Mutations in an antibody Fv against a STAS/SEC14 domain protein

The target was a STAS/SEC14 domain-containing protein from Sphingomonadaceae. Its site combined an acidic stretch of strand and loop with a helix bearing hydrophobic side chains and a glutamate.

Target sequence: MIACELDDPDGIIFVHATGVWTIADVDRHYSHLTLILDDRRRHGLPIRILSDVTEAERQAHDIEARILWHMNRTYLPTDRVAILVANVADKLYVRARLGKAIVAAFSSQLPAEMWLMSDDLQPPGIVAA

Starting Fv: VH: QVQLQQSGPRLVRPSQTLSLTCAISGDSVSRDLQAWSWIRQSPSRGLEWLGRTIWYGKWRNEYAVSVKSRITVNPDTSRNQFTLQLNSVTPEDTALYYCARNEERDHALYFAYWGQGTLVTVSS VL: QSALTQPASVSGSPGQSITISCTGTSSDVRRRRYITWYQQHPDKAPKVLLYYANKRPSGVSSRFSGSKSGNTASLTISGLQAEDQADYHCSSYPFFGRWVFGGGTKLTVL

Computed backbone of the complex, before any changes:
């Protein structure tokens, strides 16, 4: 299951995902997310996403490929997406697949938050790690 | 083991600055990615988080909206402590003040370590 | 203010079970797993009782349990004992060190 909500006081988009997903789950999620992003971009507001996948399973290859396809079409260079994973092994796995300046994996919540709100910090595992 | 020891005046006059100190033993205030917080408690508002400081490349502070215009939380690495400054106090700032350190476990953040508390009265 | 709502007081007799509720918004409770319960005896600092809605730290009795449904988190104390007489606080951690606390519940053991 994938749920997405805007935390209005901070302007952070929170994504909470659990279990194993289908292509339909992923597509539905990005359709909903796109509505939120379009609204924020229309108002000139920054895009900052905390994606909590600490209770999600590792997905099948076709699901991961679909997620990457959506990410490449959805995000802009000014966006930041923090992916919070359950452990260091999953952090390294996600970093290897998504090693981009705007999408970073974390195994601890506080570093993810600090990166999302700090325009002066580098993504972990590229320069500042 | 981590211990937090508070000090500071217990009576402050309206319009003055409330200043409290939290001395740390068993940990370092500058430990990377560790948040150091002030929380207060009053009968009318219960527990209220006020603000925190954290070292991550530089000192980074976050404050509750209700006090953001009046509050400063300052680390002091040479004394291994951190302070609360709350400016322009009124009687509504009368409360029991705590310093606290959070802990992360299973990706949950909660306050595991608390100072002993300092009751501050704001009155003429 | 994004306050969590708790009953001001609850009471029970020794051996009974009681439940304390903590109700907020969907962003404070339903979609957040970081609900924490604290126990506070008179003149003492709060002590964490449950975290992640229902997990107990080492040394906390199995008589304390938690659950979450919709916009409400619940603390249940079974086999009520005299030493359970205290204040109980719920909290939520949305983001960025900005904690939200409930107003607190005074538990009286009769």
């Amino acid at each position: 299951m994938i749920a997405c909500e805007l935390d209005d006081p901070d302007g952070i988009i929170f994504v909470h995902a659990t279990g194993v997903w289908t292509i339909a789950d992923v597509d539905r999620h990005y359709s909903h997310l796109t509505l939120i992003l379009d609204d924020r971009r229309r108002h000139g507001l920054p895009i900052r996403i905390l994606s909590d996948v600490t209770e999600a399973e590792r997905q099948a290859h076709d699901i991961e490929a679909r997620i990457l396809w959506h990410m490449n079409r959805t995000y802009l260079p000014t966006d930041r997406v923090a992916i919070l994973v359950a452990n260091v092994a999953d952090k390294l796995y996600v970093r290897a697949r998504l090693g981009k300046a705007i999408v970073a994996a974390f195994s601890s919540q506080l570093p993810a938050e600090m990166w999302l709100m700090s325009d002066d910090l580098q993504p972990p595992g590229i320069v500042a790690a | 083991q981590v211990q937090l020891q508070q000090s500071g005046p217990r009576l402050v006059r309206p319009s003055q600055t409330l200043s409290l100190t939290c001395a740390i033993s068993g940990d370092s205030v500058s430990r990377d990615l560790q948040a150091w917080s002030w929380i207060r408690q009053s009968p009318s508002r219960g527990l209220e988080w006020l603000g925190r400081t954290i070292w991550y490349g530089k000192w980074r502070n976050e404050y509750a909206v209700s006090v953001k215009s009046r509050i400063t939380v300052n680390p002091d690495t040479s004394r291994n402590q951190f302070t609360l400054q709350l400016n322009s106090v009124t009687p509504e700032d009368t409360a029991l003040y705590y310093c606290a350190r959070n802990e992360e476990r299973d990706h949950a953040l909660y306050f595991a370590y608390w100072g002993q508390g300092t009751l501050v009265t704001v009155s003429s | 203010q994004s306050a969590l709502t708790q009953p001001a007081s609850v009471s029970g007799s020794p051996g009974q079970s009681i439940t304390i509720s903590c109700t907020g918004t969907s962003s404070d409770v339903r979609r957040r797993r970081y609900i924490t319960w604290y126990q506070q005896h008179p003149d003492k600092a709060p002590k964490v009782l449950l975290y992640y809605a229902n997990k107990r730290p080492s040394g906390v009795s199995s008589r304390f349990s938690g659950s979450k449904s919709g916009n409400t988190a619940s603390l249940t104390i079974s086999g009520l004992q005299a030493e359970d007489q205290a204040d109980y606080h719920c909290s939520s951690y949305p983001f960025f060190g900005r904690w939200v606390f409930g107003g607190g519940t005074k538990l009286t053991v009769l």

All structures and binding effects here were predicted by computation, and none was measured experimentally. Binder residues carry H: for the heavy chain or L: for the light chain, and target residues have no prefix. Numbering runs sequentially along each chain shown. Each candidate was made from the best design so far and compared with it.

1. L:G97K, in CDR-L3, left predicted binding about the same. Like the glycine, the lysine only grazed E113 on the target helix, so its charge found no steady partner. The neighboring L:F96 lost its backbone hydrogen bond to E113. The starting design was retained.

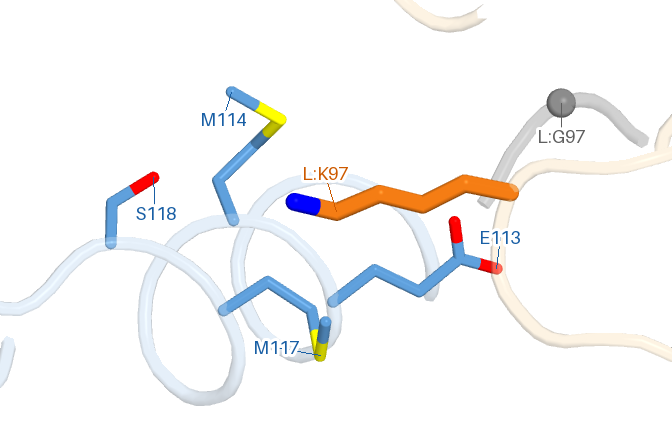
L:G97K near E113, M114 and M117, with the old side chain gray, the new one orange and target residues blue. Here and below, any dashes link polar atoms that lie close in one sampled model; the discussion ignores those that don't recur across predictions.

2. With L:R31H in CDR-L1, the candidate was expected to be neither a stronger nor a weaker binder. Arginine had rested against E5 and formed a salt bridge with it, whereas histidine made a backbone hydrogen bond to H16. One polar contact may have offset the other, and the mutation was dropped.

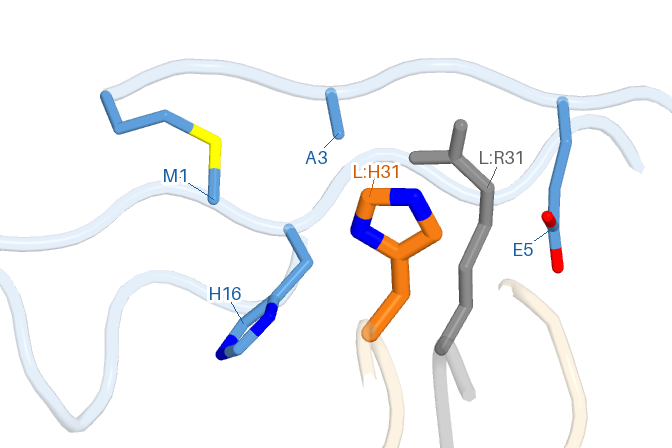
L:R31H beside A3, E5 and H16.

3. H:R52G and H:I54P in CDR-H2, combined with L:P94W in CDR-L3, made no clear difference to predicted binding. Glycine gave up a marginal contact with M114, proline kept L110 but lost M114, and tryptophan lay against P9 where its predecessor had brushed Q109. Elsewhere, L:R33 gained a salt bridge to E55 while H:R60 lost its own to D120. The individual effects could not be separated, and none of the mutations was kept.

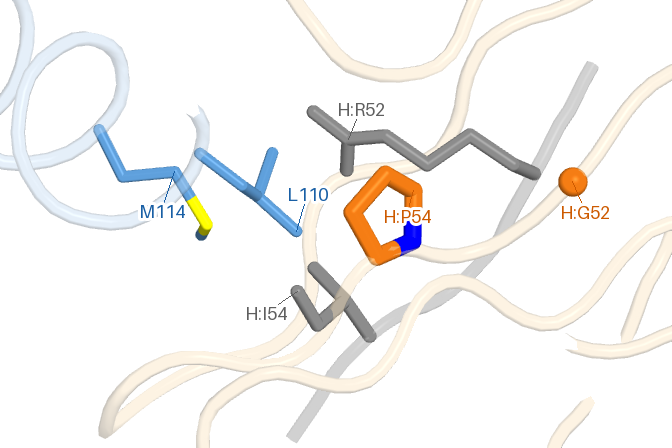
H:I54P and H:R52G with L110 and M114.

4. The CDR-H1 mutation H:L33F was expected to give a comparable binder. Leucine had touched P111, and the larger ring also reached M114 and P124. However, H:K58 and H:R60 lost their salt bridges to D120, which may have cancelled the added packing. Leucine stayed.

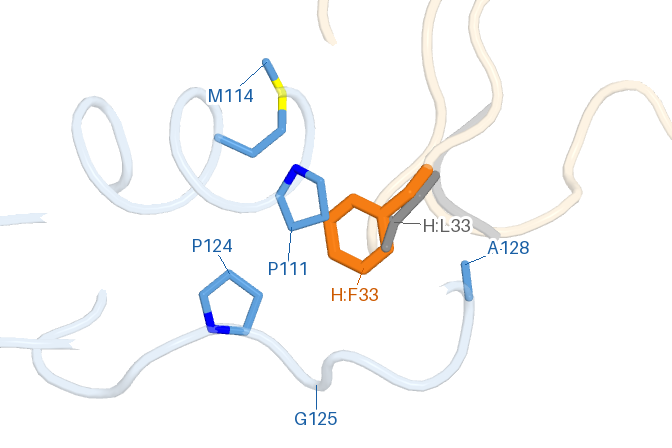
H:L33F near P111, M114 and P124.

5. L:R33K, in CDR-L1, was predicted to bind about as well as the start. Lysine reproduced the arginine's salt bridge to D52 and hydrogen bond to T54, suggesting that either cation could serve, although H:E104 lost its hydrogen bond to S108. The mutation was set aside.

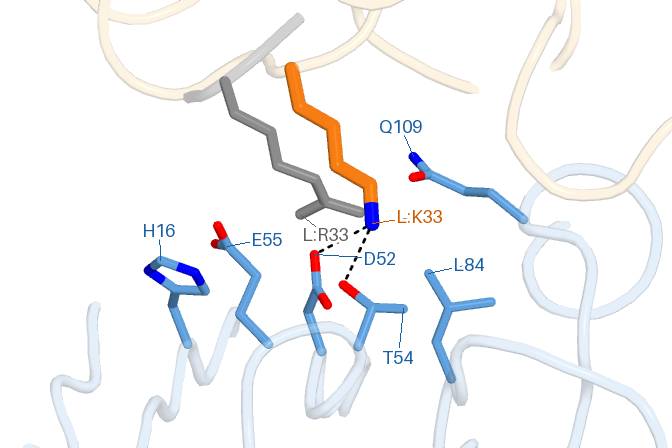
L:R33K with D52, T54 and E55.

6. Expected binding was also essentially unchanged by L:F95N in CDR-L3. Phenylalanine had nestled among D7, I12, F14 and L50, and asparagine replaced this with a hydrogen bond to D7, while H:E104 gained contact with Q109. The contacts did not readily explain why losing so much packing cost so little. Phenylalanine was retained.

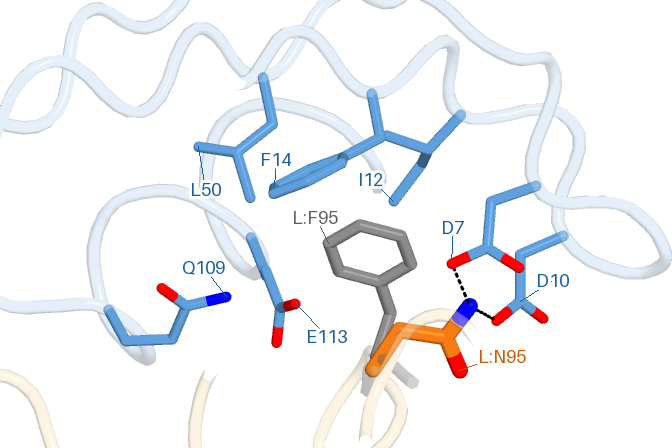
L:F95N among D7, I12, F14 and L50.

7. A candidate carrying L:S27Y in CDR-L1 was expected to be a binder of similar strength. Serine had made no steady target contact, and tyrosine only skimmed E5, apparently too peripheral to matter. H:E104 gained contact with Q109 as H:R60 lost its packing with M114. The start remained the best design so far.

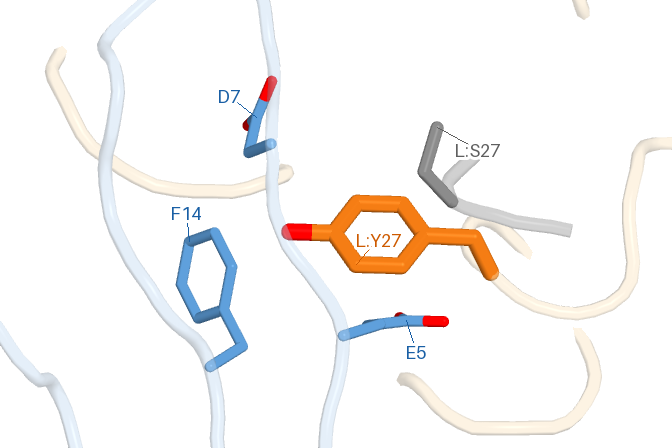
L:S27Y near E5, D7 and F14.

8. L:P94K, in CDR-L3, was expected to make a stronger binder. Proline had scarcely reached Q109. Lysine made a backbone hydrogen bond to it and a salt bridge to D7, plausibly because it freed the backbone and brought positive charge to the acidic strand. Salt bridges also appeared from H:R52 to E113 and from L:R32 to E5, though H:K58 lost D120 and H:R60 loosened its hold. This became the best design so far.

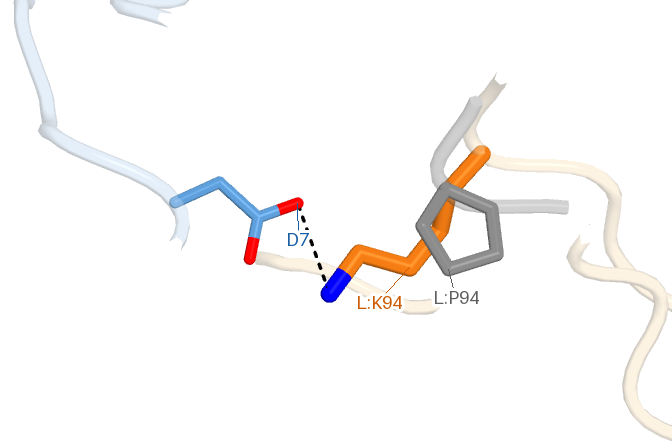
L:P94K beside D7.

9. On that background, H:R60N in CDR-H2 had little effect on predicted binding. The arginine now made only glancing contact with M114, S118 and D120, so there was probably little to lose. Asparagine settled against M114 and H:L109 against L110, without evident benefit. The mutation was not carried forward.

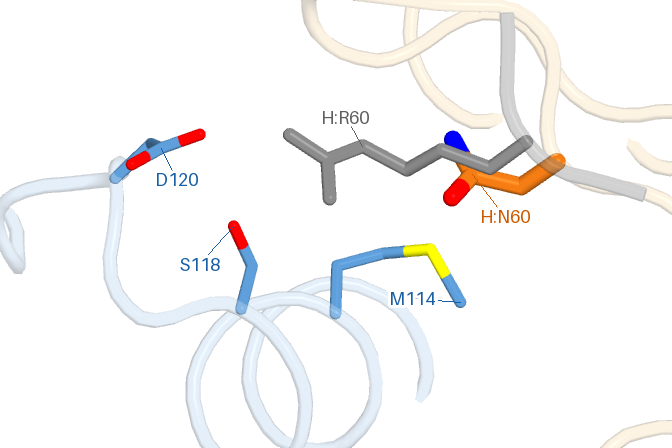
H:R60N with M114, S118 and D120.

10. With L:R31Y in CDR-L1, the Fv was expected to be a stronger binder. The salt bridge to E5 gave way to tyrosine packing across A3 and H16, while contact with L110 passed from H:I54 to H:L109. A broad ring may suit this strand surface, where histidine had earlier offered only a backbone hydrogen bond. The mutation joined L:P94K in the best design so far.

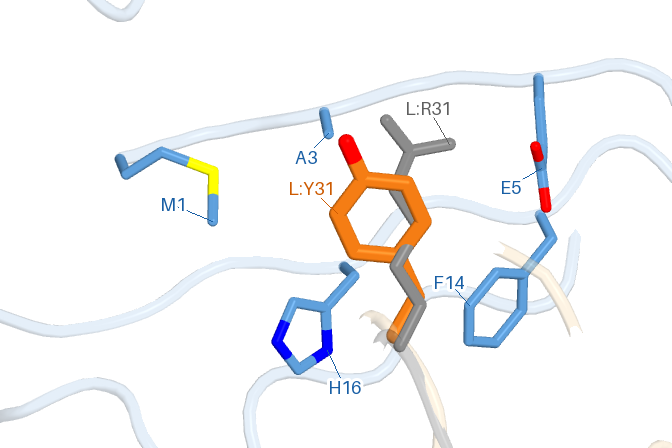
L:R31Y near A3, E5, F14 and H16.

11. L:G97K, now alongside L:K94 and L:Y31, was expected to give a much weaker binder. Glycine had sat lightly by E113, whereas lysine pressed against L110. The H:R52 salt bridge to E113 and the L:K94 backbone hydrogen bond to Q109 disappeared, and H:E62 came close to the like-charged D10. Neither lost bond had existed in the starting design, which could explain why the mutation was tolerated there. Glycine was kept.

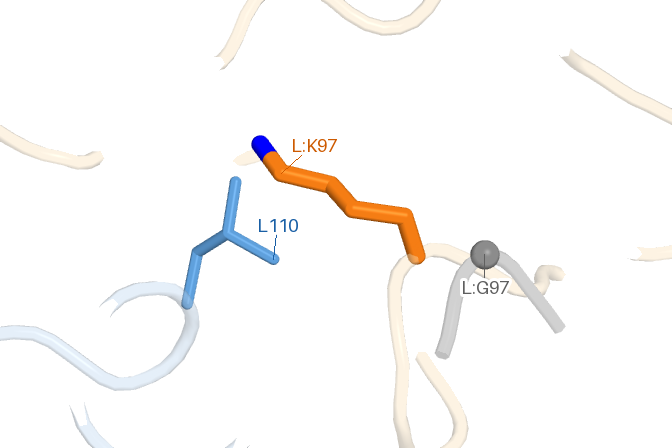
L:G97K beside L110.

12. Predicted binding held level with L:K94R. Arginine preserved both the salt bridge to D7 and the backbone hydrogen bond to Q109, and H:R60 regained its hydrogen bond to S118. The two long, basic residues seemed interchangeable here, and lysine stayed.

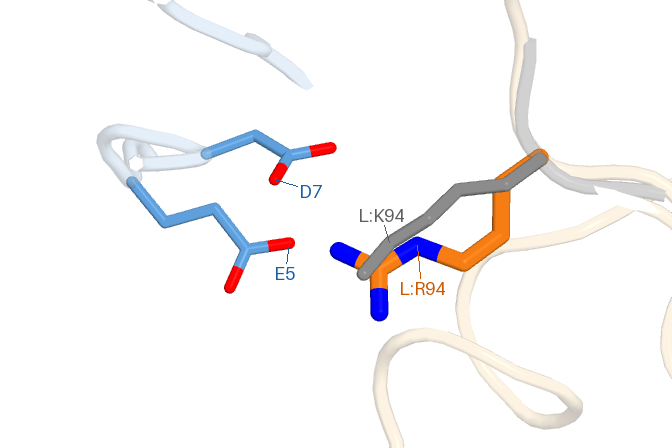
L:K94R with E5 and D7.

13. Together, H:Y56F in CDR-H2, L:V29I in CDR-L1 and L:F96N in CDR-L3 were expected to yield a stronger binder. H:F56 added L121 to the tyrosine's contact with M114, while L:I29, like the valine, had no steady target contact. L:N96 traded the ring's packing against D10, I12, E113 and M117 for a hydrogen bond to D10, keeping the backbone bond to E113. H:I54 returned to L110 and M114, and H:K58 to D120, although L:K94 lost its salt bridge to D7. A better match of nonpolar and polar surfaces may have helped, but no single mutation could be credited. All three were carried forward.

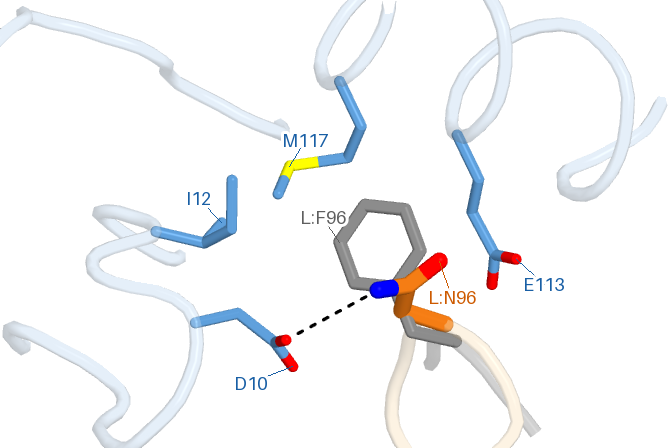
L:F96N among D10, I12, E113 and M117.

14. When L:G97K was placed in this updated design, a far weaker binder was expected. Lysine again lay against L110 in place of glycine's faint contact with E113, and H:R60 came away from M114 and L121. As in candidate 11, the salt bridge from H:R52 to E113 broke, pointing to it as a likely shared cause. The mutation was discarded.

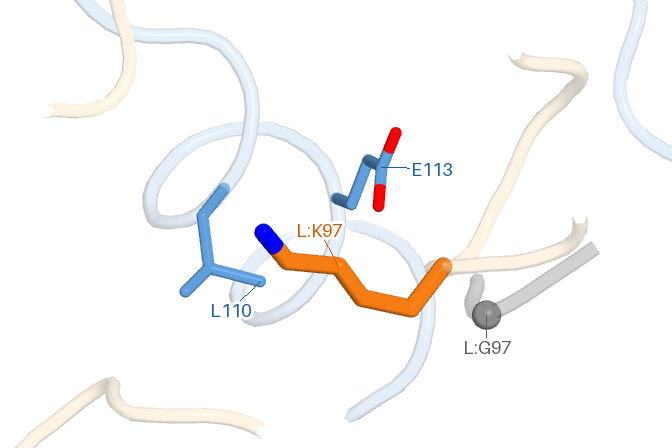
L:G97K with L110 and E113.

15. L:R98G, in CDR-L3, was expected to produce a much weaker binder. Arginine had formed salt bridges with D7 and D10 and leaned on P9. The glycine variant could not be placed reliably on the target, so its contacts were unknown. Removing a cation from this acidic loop, perhaps with added flexibility in CDR-L3, was a plausible explanation. Arginine was retained.

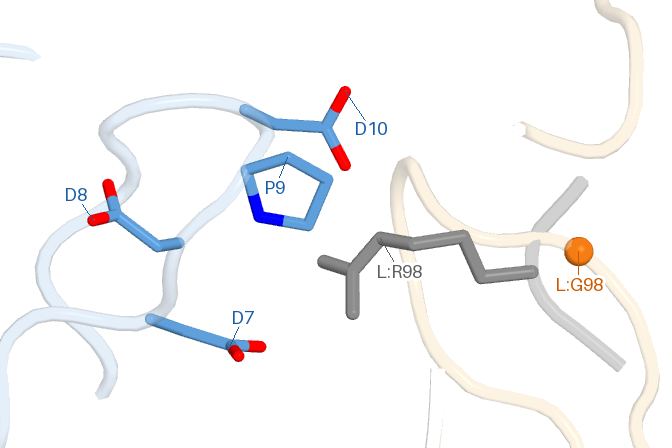
L:R98G, overlaid on the earlier design's pose, with D7, D8, P9 and D10.

16. The candidate with H:R52A in CDR-H2 was expected to be a markedly weaker binder. Alanine made no steady target contact, so the salt bridge to E113 was gone. L:S27 also lost a hydrogen bond to E5, and L:Y31 shifted from A3 toward E5. Removing this arginine had been tolerated among the mutations of candidate 3, before the bridge existed, suggesting that its value lay in reaching E113. The mutation was not kept.

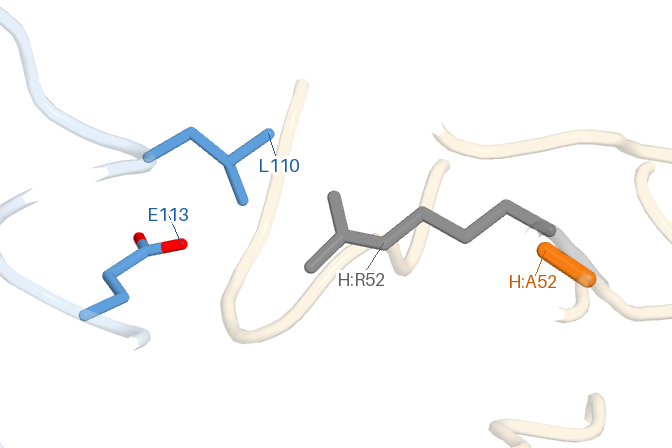
H:R52A near L110 and E113.

The best design overall was candidate 13, carrying H:Y56F, L:V29I, L:R31Y, L:P94K and L:F96N. It was expected to be a far stronger binder than the start, and its interface was modelled with confidence.

Final Fv: VH: QVQLQQSGPRLVRPSQTLSLTCAISGDSVSRDLQAWSWIRQSPSRGLEWLGRTIWFGKWRNEYAVSVKSRITVNPDTSRNQFTLQLNSVTPEDTALYYCARNEERDHALYFAYWGQGTLVTVSS VL: QSALTQPASVSGSPGQSITISCTGTSSDIRYRRYITWYQQHPDKAPKVLLYYANKRPSGVSSRFSGSKSGNTASLTISGLQAEDQADYHCSSYKFNGRWVFGGGTKLTVL

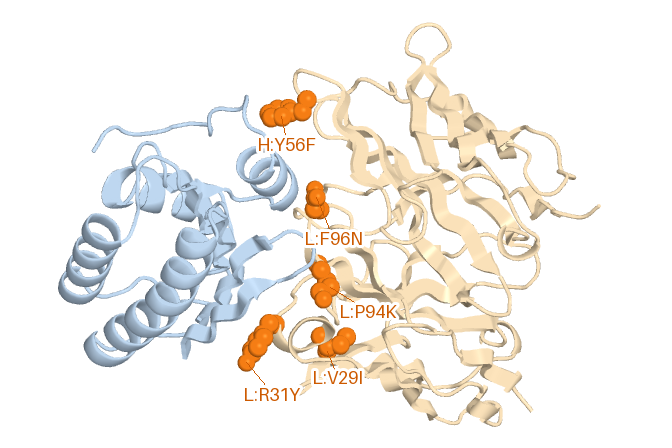
The whole final complex, with the target pale blue, the binder pale orange and side chains that differ from the start as orange spheres.

The predictions favored a binder that met the target's acidic residues with well-placed positive charges, above all H:R52 against E113 and L:R98 against D7 and D10. At L:94 they favored lysine or arginine over proline. The backbone hydrogen bond from there to Q109 persisted in the final design, whereas the salt bridge to D7 did not. At L:31, a tyrosine lying over A3 and H16 was preferred to an arginine paired with E5.

The favored design also covered L110, M114 and L121 with the nonpolar H:I54 and H:F56, flanked by H:K58 and H:R60 at D120, and offered the polar L:N96 to D10. Support for H:F56 and L:N96 came only jointly with L:I29. L:33 accepted either cation, and H:60 and L:95 tolerated asparagine in the backgrounds tested, while larger rings at H:33 and L:27 brought no predicted gain. Once the bonds to E113 and Q109 had formed, the changes to avoid were truncating H:R52 or L:R98 and replacing the small L:G97 with lysine.